Interviewer: The target is the regulatory protein Cgi121 from Methanocaldococcus jannaschii: MIIRGIRGARINNEIFNLGLKFQILNADVVATKKHVLHAINQAKTKKPIAKSFWMEILVRASGQRQIHEAIKIIGAKDGNVCLICEDEETFRKIYELIGGEIDDSVLEINEDKERLIREIFKIRGFGNVVERVLEKIALIELKKE

The starting nanobody, numbered sequentially along its chain, is: EVQLVESGGGLVQPGGSLTLSCAASGFTSGIYAAAWYRQAPGKKRELVAGIYGGDITEYADSVKGRFTISRDNAKNSVYLQMNSLRAEDTAVYYCAADSPSDRPYSAFGAYWGQGTLVTVSS

Predicted structure:
């Protein structure tokens, strides 16, 4: 499984119609690679909310139970993305279509990104923003419906 | 520039069927996600069905097994097949769409149609 940050990507909707095993997130809402790894682990181990493992990653990373809310929160936009692929060949095929520069630093926290993440995930109070996001996505099991 | 036009609403008896259509135009990179919402008088607008990249679908519990969302990418069109209609399905139905190349943090369903009325009555 390949997890990479990409700066300046342009989303080509064709990527969703190739039958490839991948997910792509808005890196501006990703709280480091740790956030993504936790979402992947939940997609592997928890009762599925979505019908697809790759969509389950998006749902879990968002902290939402509904796909449309998950897409609103962390769905990829043109710009900084986190690309999650089954293997190297899938990564190469997607990257060829979206372009940009491979740059894992887009996954890291900075001051502007921390403010955005706190607003989106409704994080109040003190504490490390990454740990707060992990708590939010862990609590999705307690939100029935 | 961007337009969504719904059609197919009307009056139908309980147990009947309707097909709603949503024609989209003006998207620069096509439609990434589309959904049908409905709003009954005095109620909040609610998600009915969504269809996303890779033809992943989502349905409200109240319509599972009765409604089917689909799309035709060549025509930039989205459809809602509604079967076994009930009085509680009476509402104005709205098509909504979004695209990854459109504005970040667009309100969910950044683009909306004007709606089409479905009335289920004896």
């Amino acid at each position: 499984m390949i997890i990479r940050g990409i700066r300046g990507a342009r989303i080509n909707n064709e990527i969703f119609n190739l039958g490839l095993k991948f997910q792509i997130l808005n890196a501006d809402v990703v709280a480091t690679k740790k956030h993504v790894l936790h979402a992947i682990n939940q997609a592997k181990t928890k009762k599925p909310i979505a019908k697809s493992f790759w969509m389950e990653i998006l749902v879990r990373a968002s902290g939402q139970r509904q796909i449309h809310e998950a897409i609103k929160i962390i769905g990829a936009k043109d710009g900084n993305v986190c690309l999650i692929c089954e293997d190297e060949e899938t990564f190469r095929k997607i990257y060829e279509l979206i372009g940009g520069e491979i740059d894992d630093s887009v996954l890291e926290i900075n001051e502007d990104k921390e403010r955005l993440i706190r607003e989106i995930f409704k994080i109040r109070g003190f504490g490390n923003v990454v740990e707060r996001v992990l708590e939010k996505i862990a609590l999705i099991e307690l939100k029935k419906e | 520039e961007v337009q969504l036009v719904e059609s197919g609403g009307g009056l139908v008896q309980p147990g009947g069927s309707l097909t709603l259509s949503c024609a989209a135009s003006g998207f620069t990179s096509g439609i990434y996600a589309a959904a049908w919402y409905r709003q009954a008088p005095g109620k909040k607008r609610e998600l009915v069905a969504g269809i996303y990249g890779g033809d992943i679908t989502e349905y409200a519990d109240s319509v599972k097994g009765r409604f089917t969302i689909s799309r035709d990418n060549a025509k930039n069109s989205v459809y809602l097949q509604m079967n076994s209609l009930r009085a509680e399905d009476t509402a104005v139905y709205y098509c909504a769409a979004d695209s990854p190349s459109d504005r970040p943090y667009s309100a969910f369903g950044a683009y909306w149609g004007q709606g089409t009325l479905v009335t289920v009555s004896s």

Designer: Every structure and outcome here is a computational prediction, not a measurement.

Interviewer: What happens on changing the binder's proline 100 to serine, in CDR3?

Designer: The variant ranks about the same, so the starting design remains the current lead. Like Pro100, serine rests against the target's Ile11. It trades a backbone hydrogen bond with Asp78 for a hydrogen bond to Asn13, an exchange that may roughly balance.

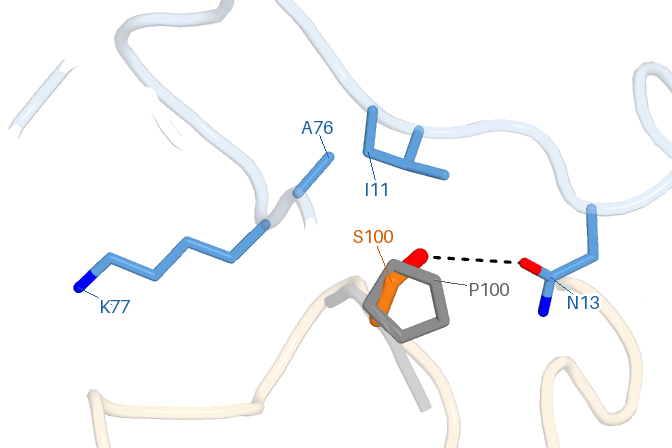
Proline 100 to serine, with the old side chain in gray, the new one in orange, and target residues Ile11, Asn13, Ala76 and Lys77 in blue. Only one of the repeated predictions is pictured each time, with dashes for its possible hydrogen bonds; the text goes by what most predictions agree on, which may be fewer bonds.

Interviewer: And proline 100 to tyrosine?

Designer: That ranks lower. Proline has defined contacts with the target's Ile11 and Asp78, whereas this variant cannot be placed reliably. The aromatic ring may be too bulky for a spot that accepts proline or serine.

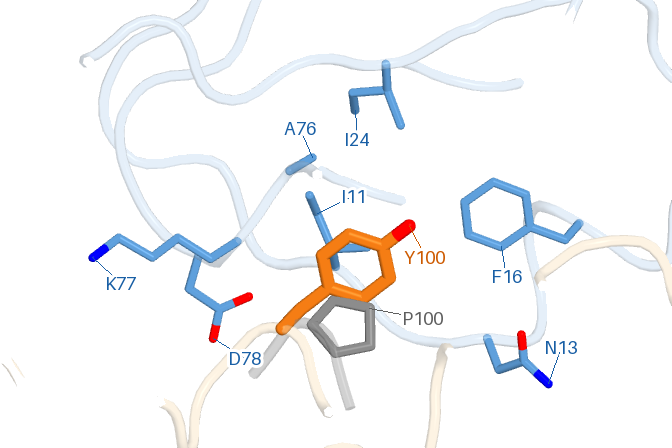
Proline 100 to tyrosine, with target residues including Ile11, Asn13, Phe16 and Asp78.

Interviewer: In CDR2, what about glutamate 58 to tyrosine?

Designer: It is expected to hurt. Glu58 lies against the target's Gln66 and Ile67, and hydrogen bonds to the backbone of Ile67 and His68 and to the His68 side chain. A carboxylate suits such a cluster of hydrogen bond donors. With tyrosine, no dependable binding arrangement emerges.

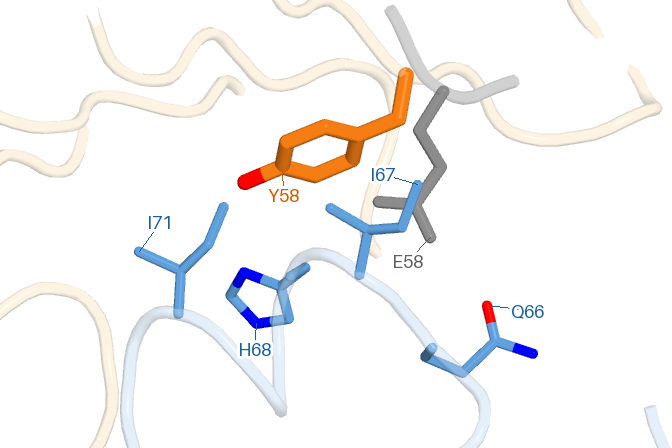
Glutamate 58 to tyrosine, with target residues Gln66, Ile67, His68 and Ile71.

Interviewer: How does glycine 54 to aspartate fare, in the same loop?

Designer: The variant is expected to be a weaker binder. Gly54 makes a backbone hydrogen bond with the target's Phe16, and with aspartate the whole pose becomes uncertain. Glycine allows backbone shapes that other residues resist, which this loop may need.

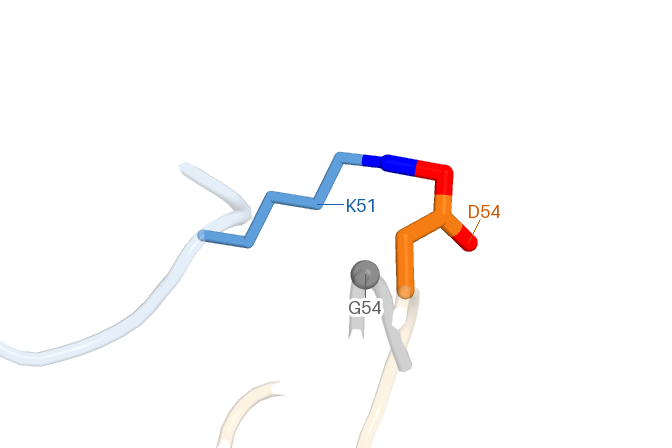
Glycine 54 to aspartate, with the old binder overlaid on the new pose and target residue Lys51 shown.

Interviewer: What does glutamate 58 to aspartate do?

Designer: It ranks lower, and the complex has no trustworthy pose. Aspartate keeps the charge but is one carbon shorter, so it may not reach the target's Ile67 and His68 in the same way. Negative charge alone seems insufficient here.

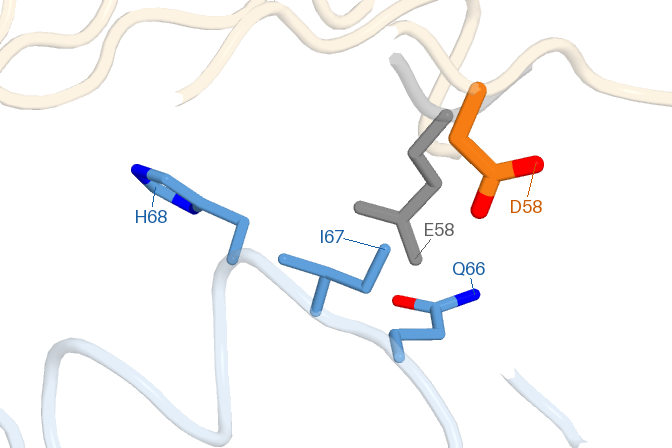
Glutamate 58 to aspartate, with target residues Gln66, Ile67 and His68.

Interviewer: And serine 29 to arginine, in CDR1?

Designer: This ranks higher and becomes the current lead. Ser29 offers only a backbone hydrogen bond to the target's Asn13. Arginine keeps that, adds a hydrogen bond to the Ile11 backbone and forms a salt bridge with Asp78. Those additions may help in this setting, although they bring it near the like charge of the target's Arg10.

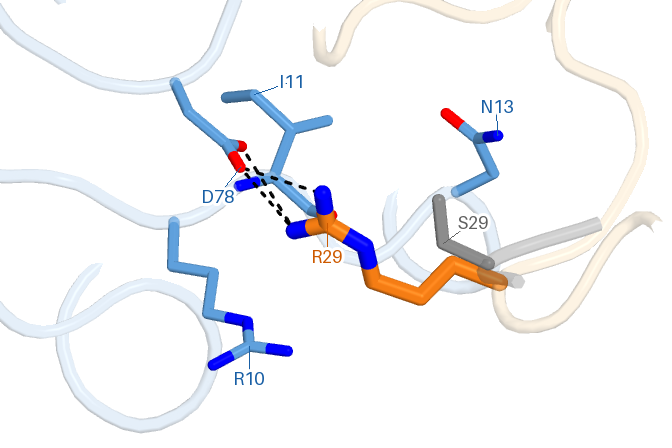
Serine 29 to arginine, with target residues Arg10, Ile11, Asn13 and Asp78.

Interviewer: With Arg29 in place, what comes of aspartate 102 to lysine, in CDR3?

Designer: The replacement is expected to help, and it joins the current lead. Neither residue holds a consistent contact with the target, and the binder's Pro100 loses a contact with the target's Asn13, so contacts don't explain the gain. A longer-range effect of the changed charge is possible.

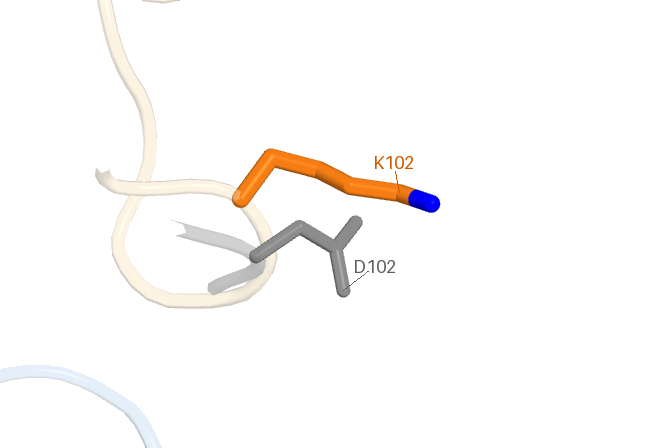
Aspartate 102 to lysine, with no target residue near enough to draw.

Interviewer: Back in CDR2, what about glycine 53 to methionine?

Designer: It ranks slightly higher, so the current lead now carries Arg29, Met53 and Lys102. Glycine only grazes the target's Phe16, while methionine settles against it, and covering that ring with a flexible hydrophobic chain plausibly gives the small gain. Meanwhile the binder's Tyr32 leaves the target's Ile71 and hydrogen bonds to the Ala76 backbone.

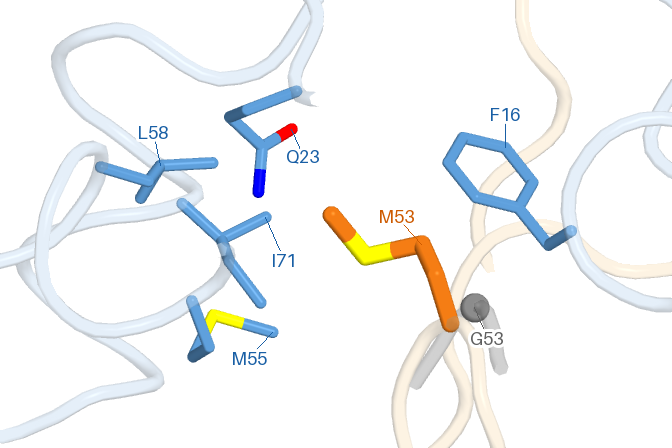
Glycine 53 to methionine, with target residues Phe16, Gln23, Met55, Leu58 and Ile71.

Interviewer: How does proline 100 to serine behave on this background?

Designer: Again the rank is about the same, and proline stays. Serine preserves the contacts with the target's Ile11 and Asp78, and adds hydrogen bonds to Asn13 and the Ile11 backbone. New hydrogen bonds often just replace ones made with water, which may be why they bring no advantage.

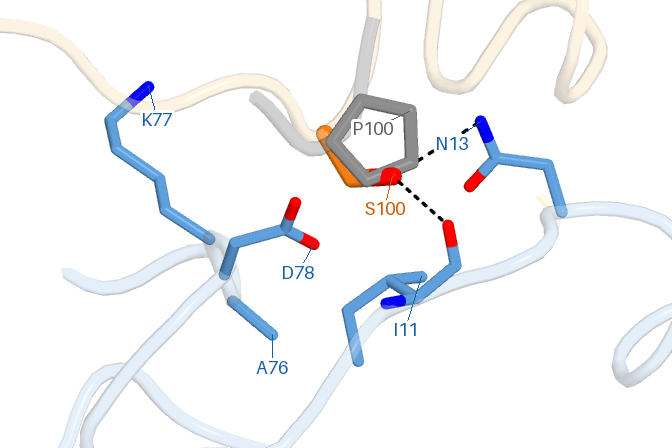
Proline 100 to serine, with target residues Ile11, Asn13, Ala76, Lys77 and Asp78.

Interviewer: What about glutamate 58 to asparagine?

Designer: That variant is expected to be a much weaker binder. Glutamate's hydrogen bonds to the target's Ile67 and His68 disappear, and asparagine merely brushes Gln66 and Ile67. One reading is that the shorter amide leaves a polar group at the interface without good partners.

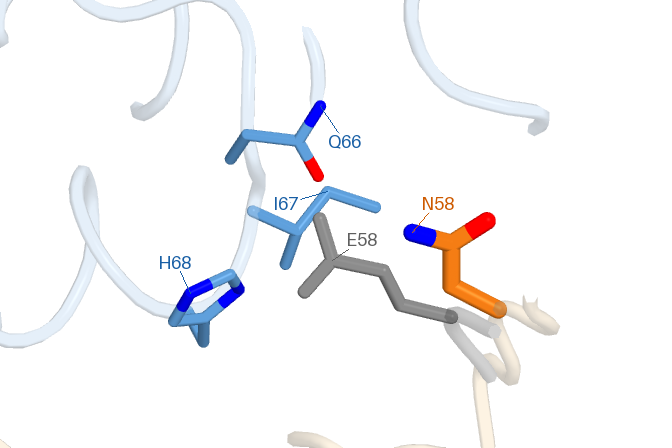
Glutamate 58 to asparagine, with target residues Gln66, Ile67 and His68.

Interviewer: And arginine 103 to aspartate, in CDR3?

Designer: It ranks lower. Arg103 lies along the target's Lys77, which aspartate hardly reaches despite its complementary charge. That suggests the long side chain matters more than simple charge pairing. The binder's Lys102 gains a salt bridge with the target's Asp28, but this doesn't rescue the variant.

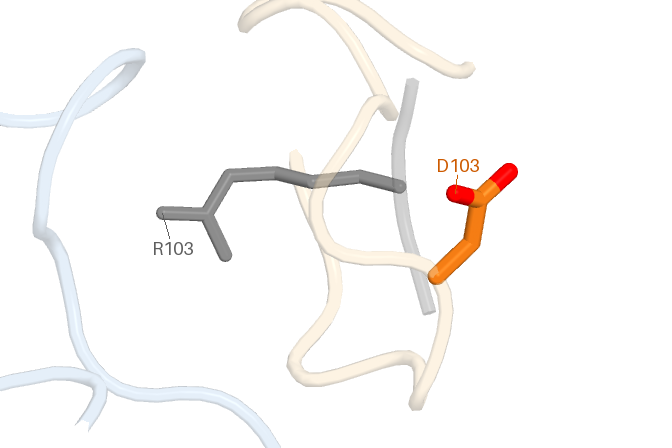
Arginine 103 to aspartate, with the old binder overlaid on the new pose and no target residue near enough to draw.

Interviewer: What is the effect of glutamate 58 to alanine?

Designer: It is expected to make little difference, and the current lead keeps glutamate. Alanine gives up the hydrogen bonds to the target's Ile67 and His68, but the binder's framework residue Tyr37 gains one to His68, perhaps compensating. So glutamate's bonds appear dispensable, and a poorly fitting side chain may cost more than a minimal one.

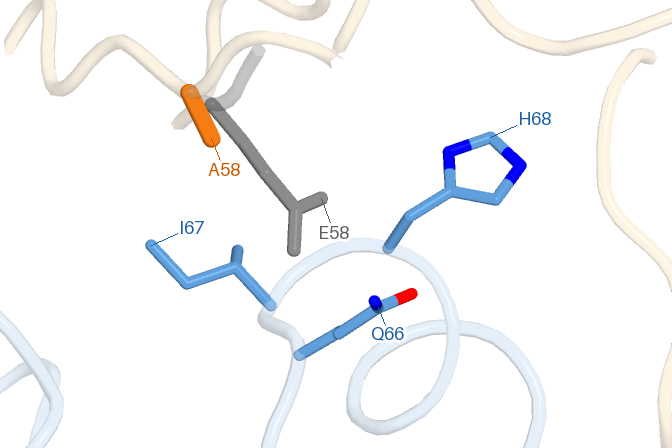
Glutamate 58 to alanine, with target residues Gln66, Ile67 and His68.

Interviewer: How about arginine 29 to glutamine?

Designer: The two rank about level, so arginine stays. Glutamine keeps hydrogen bonds to the target's Ile11 and Asn13, and replaces the Asp78 salt bridge with a hydrogen bond. It also rests against Arg10 without a like charge, so lost attraction and relieved repulsion may cancel.

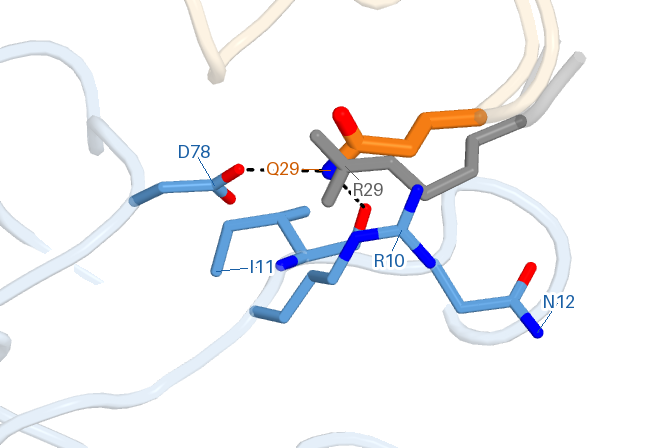
Arginine 29 to glutamine, with target residues Arg10, Ile11, Asn12 and Asp78.

Interviewer: What happens with methionine 53 to phenylalanine?

Designer: It ranks far lower. The ring keeps methionine's contact with the target's Phe16 and also reaches Met55 and Leu58, so local contacts don't explain the drop. A rigid ring might shift the binder unfavorably: its Tyr105 loses the target's Ile120, and its Asp61 comes near the like charge of the target's Glu145.

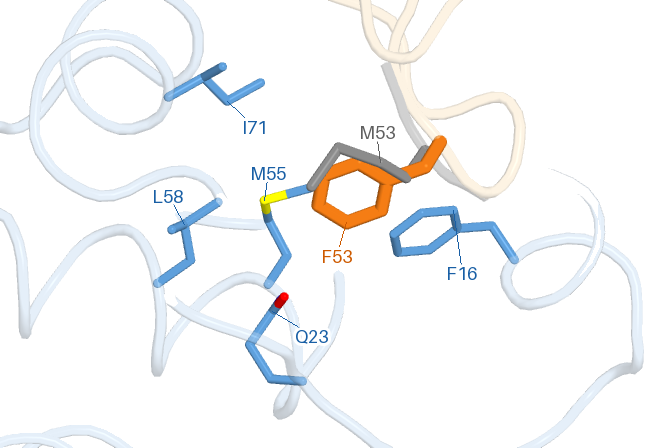
Methionine 53 to phenylalanine, with target residues Phe16, Gln23, Met55, Leu58 and Ile71.

Interviewer: And next door, tyrosine 52 to isoleucine?

Designer: That is expected to hurt a great deal. Tyr52 spreads across Ile67, His68 and Ile71 on a target helix, and with isoleucine the binder finds no convincing placement. A shorter, branched side chain probably cannot cover that surface as the broad ring does, even though it is hydrophobic.

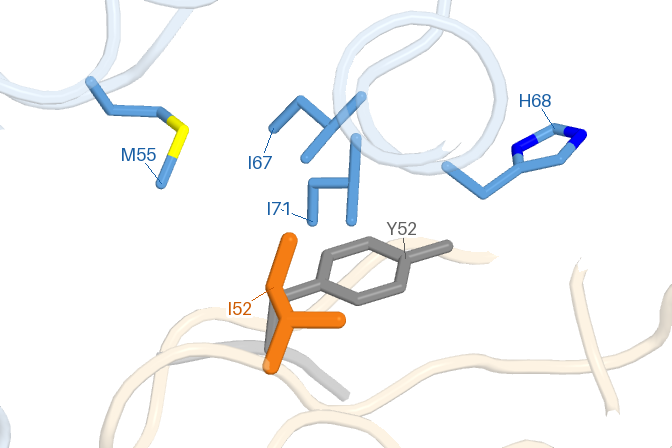
Tyrosine 52 to isoleucine, with target residues Met55, Ile67, His68 and Ile71.

Interviewer: What does arginine 103 to glycine give?

Designer: A variant expected to be a weaker binder. Packing against the target's Lys77 dwindles to glancing contacts, and the binder's Arg29 and Pro100 lose their backbone hydrogen bonds with the target's Asn13 and Asp78, respectively. Removing the side chain may loosen CDR3 and alter how the binder sits.

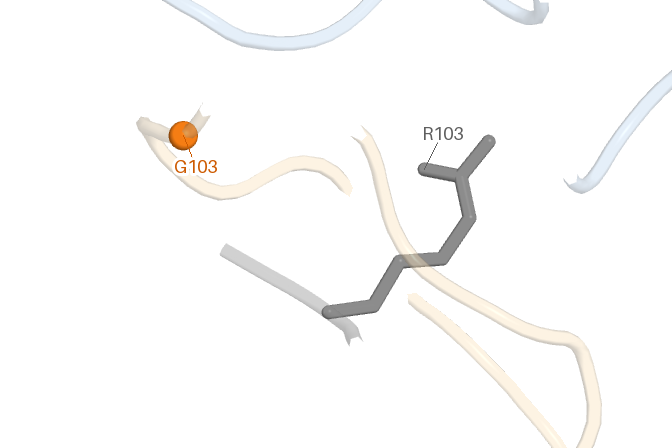
Arginine 103 to glycine, with the old binder overlaid on the new pose and no target residue near enough to draw.

Interviewer: And arginine 103 to tyrosine?

Designer: This also ranks lower. Tyrosine gives up the contact with the target's Lys77 and only skims Asn26 and Leu116. Since acidic, tiny and aromatic replacements all fall short, arginine's reach, its positive charge or both seem to matter.

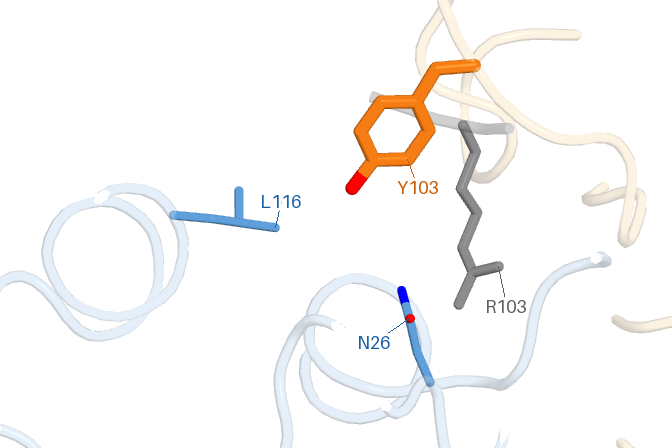
Arginine 103 to tyrosine, with the old binder overlaid on the new pose and target residues Asn26 and Leu116 shown.

Interviewer: What about changing arginine 29 to serine, the starting residue?

Designer: The rank is essentially unchanged, and the current lead keeps arginine. Serine loses the contacts with the target's Ile11 and Asp78, but avoids the like charge of Arg10 and retains backbone hydrogen bonding to Asn13. Arginine's earlier advantage doesn't show with Met53 and Lys102 present, so it may depend on the background.

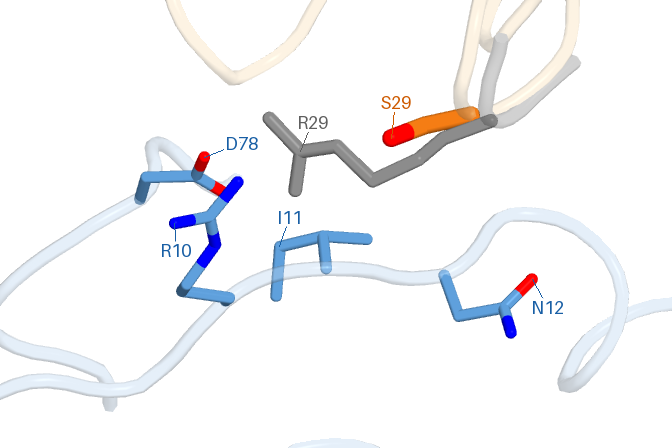
Arginine 29 to serine, with target residues Arg10, Ile11, Asn12 and Asp78.

Interviewer: How does lysine 102 to isoleucine fare?

Designer: It is expected neither to help nor to hurt much, so lysine stays. Both residues make only faint contact with the target's Lys77. Because an uncharged residue does about as well, the earlier gain here may come from removing aspartate more than from adding a positive charge.

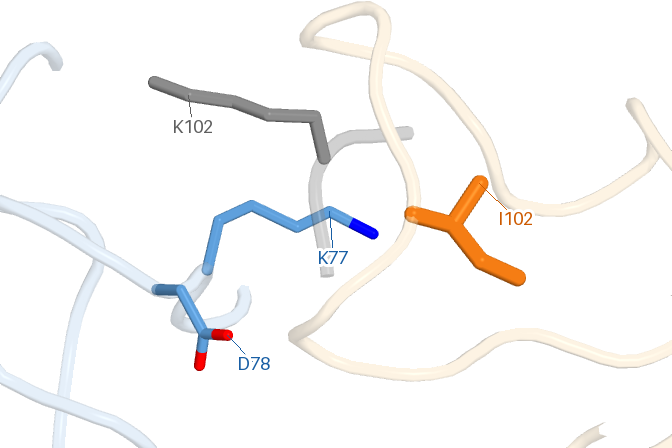
Lysine 102 to isoleucine, with target residues Lys77 and Asp78.

Interviewer: Which design comes out best overall?

Designer: The one combining serine 29 to arginine, glycine 53 to methionine and aspartate 102 to lysine. It ranks far higher than the start, and its interface is predicted with moderate confidence. Its sequence is: EVQLVESGGGLVQPGGSLTLSCAASGFTRGIYAAAWYRQAPGKKRELVAGIYMGDITEYADSVKGRFTISRDNAKNSVYLQMNSLRAEDTAVYYCAADSPSKRPYSAFGAYWGQGTLVTVSS

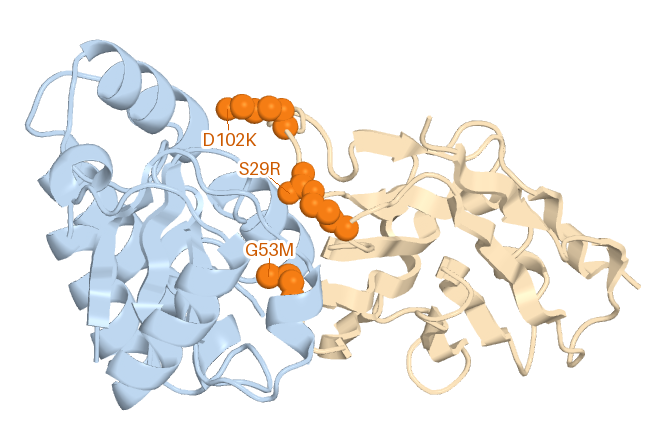
The whole final complex, with the target in pale blue, the binder in pale orange and the side chains that differ from the start as orange spheres.

Interviewer: So what does this target want from a binder?

Designer: In CDR2, the predictions favor the broad ring of Tyr52 against the target's Ile67, His68 and Ile71, a flexible hydrophobic residue at 53 against Phe16, and glycine over aspartate at 54. Position 58 suits glutamate, which hydrogen bonds to the target's Ile67 and His68, though alanine is tolerated.

In CDR3, they favor a compact proline or serine at 100 beside the target's Ile11, lysine or isoleucine over aspartate at 102, and arginine at 103 along the target's Lys77. Position 29 in CDR1 is permissive in the final background, where arginine, glutamine and serine all keep backbone hydrogen bonding to the target's Asn13. The binder's Tyr32 and Tyr105 also cover hydrophobic target residues, Phe16 for the former and Leu116 and Ile120 for the latter, but no variant tests them.

The predictions weigh most heavily against isoleucine at 52, phenylalanine at 53 and asparagine at 58. They also disfavor tyrosine or aspartate at 58, tyrosine at 100, and aspartate, glycine or tyrosine at 103. Overall, they appear to favor side chains whose length and shape fit the site over those that simply add contacts.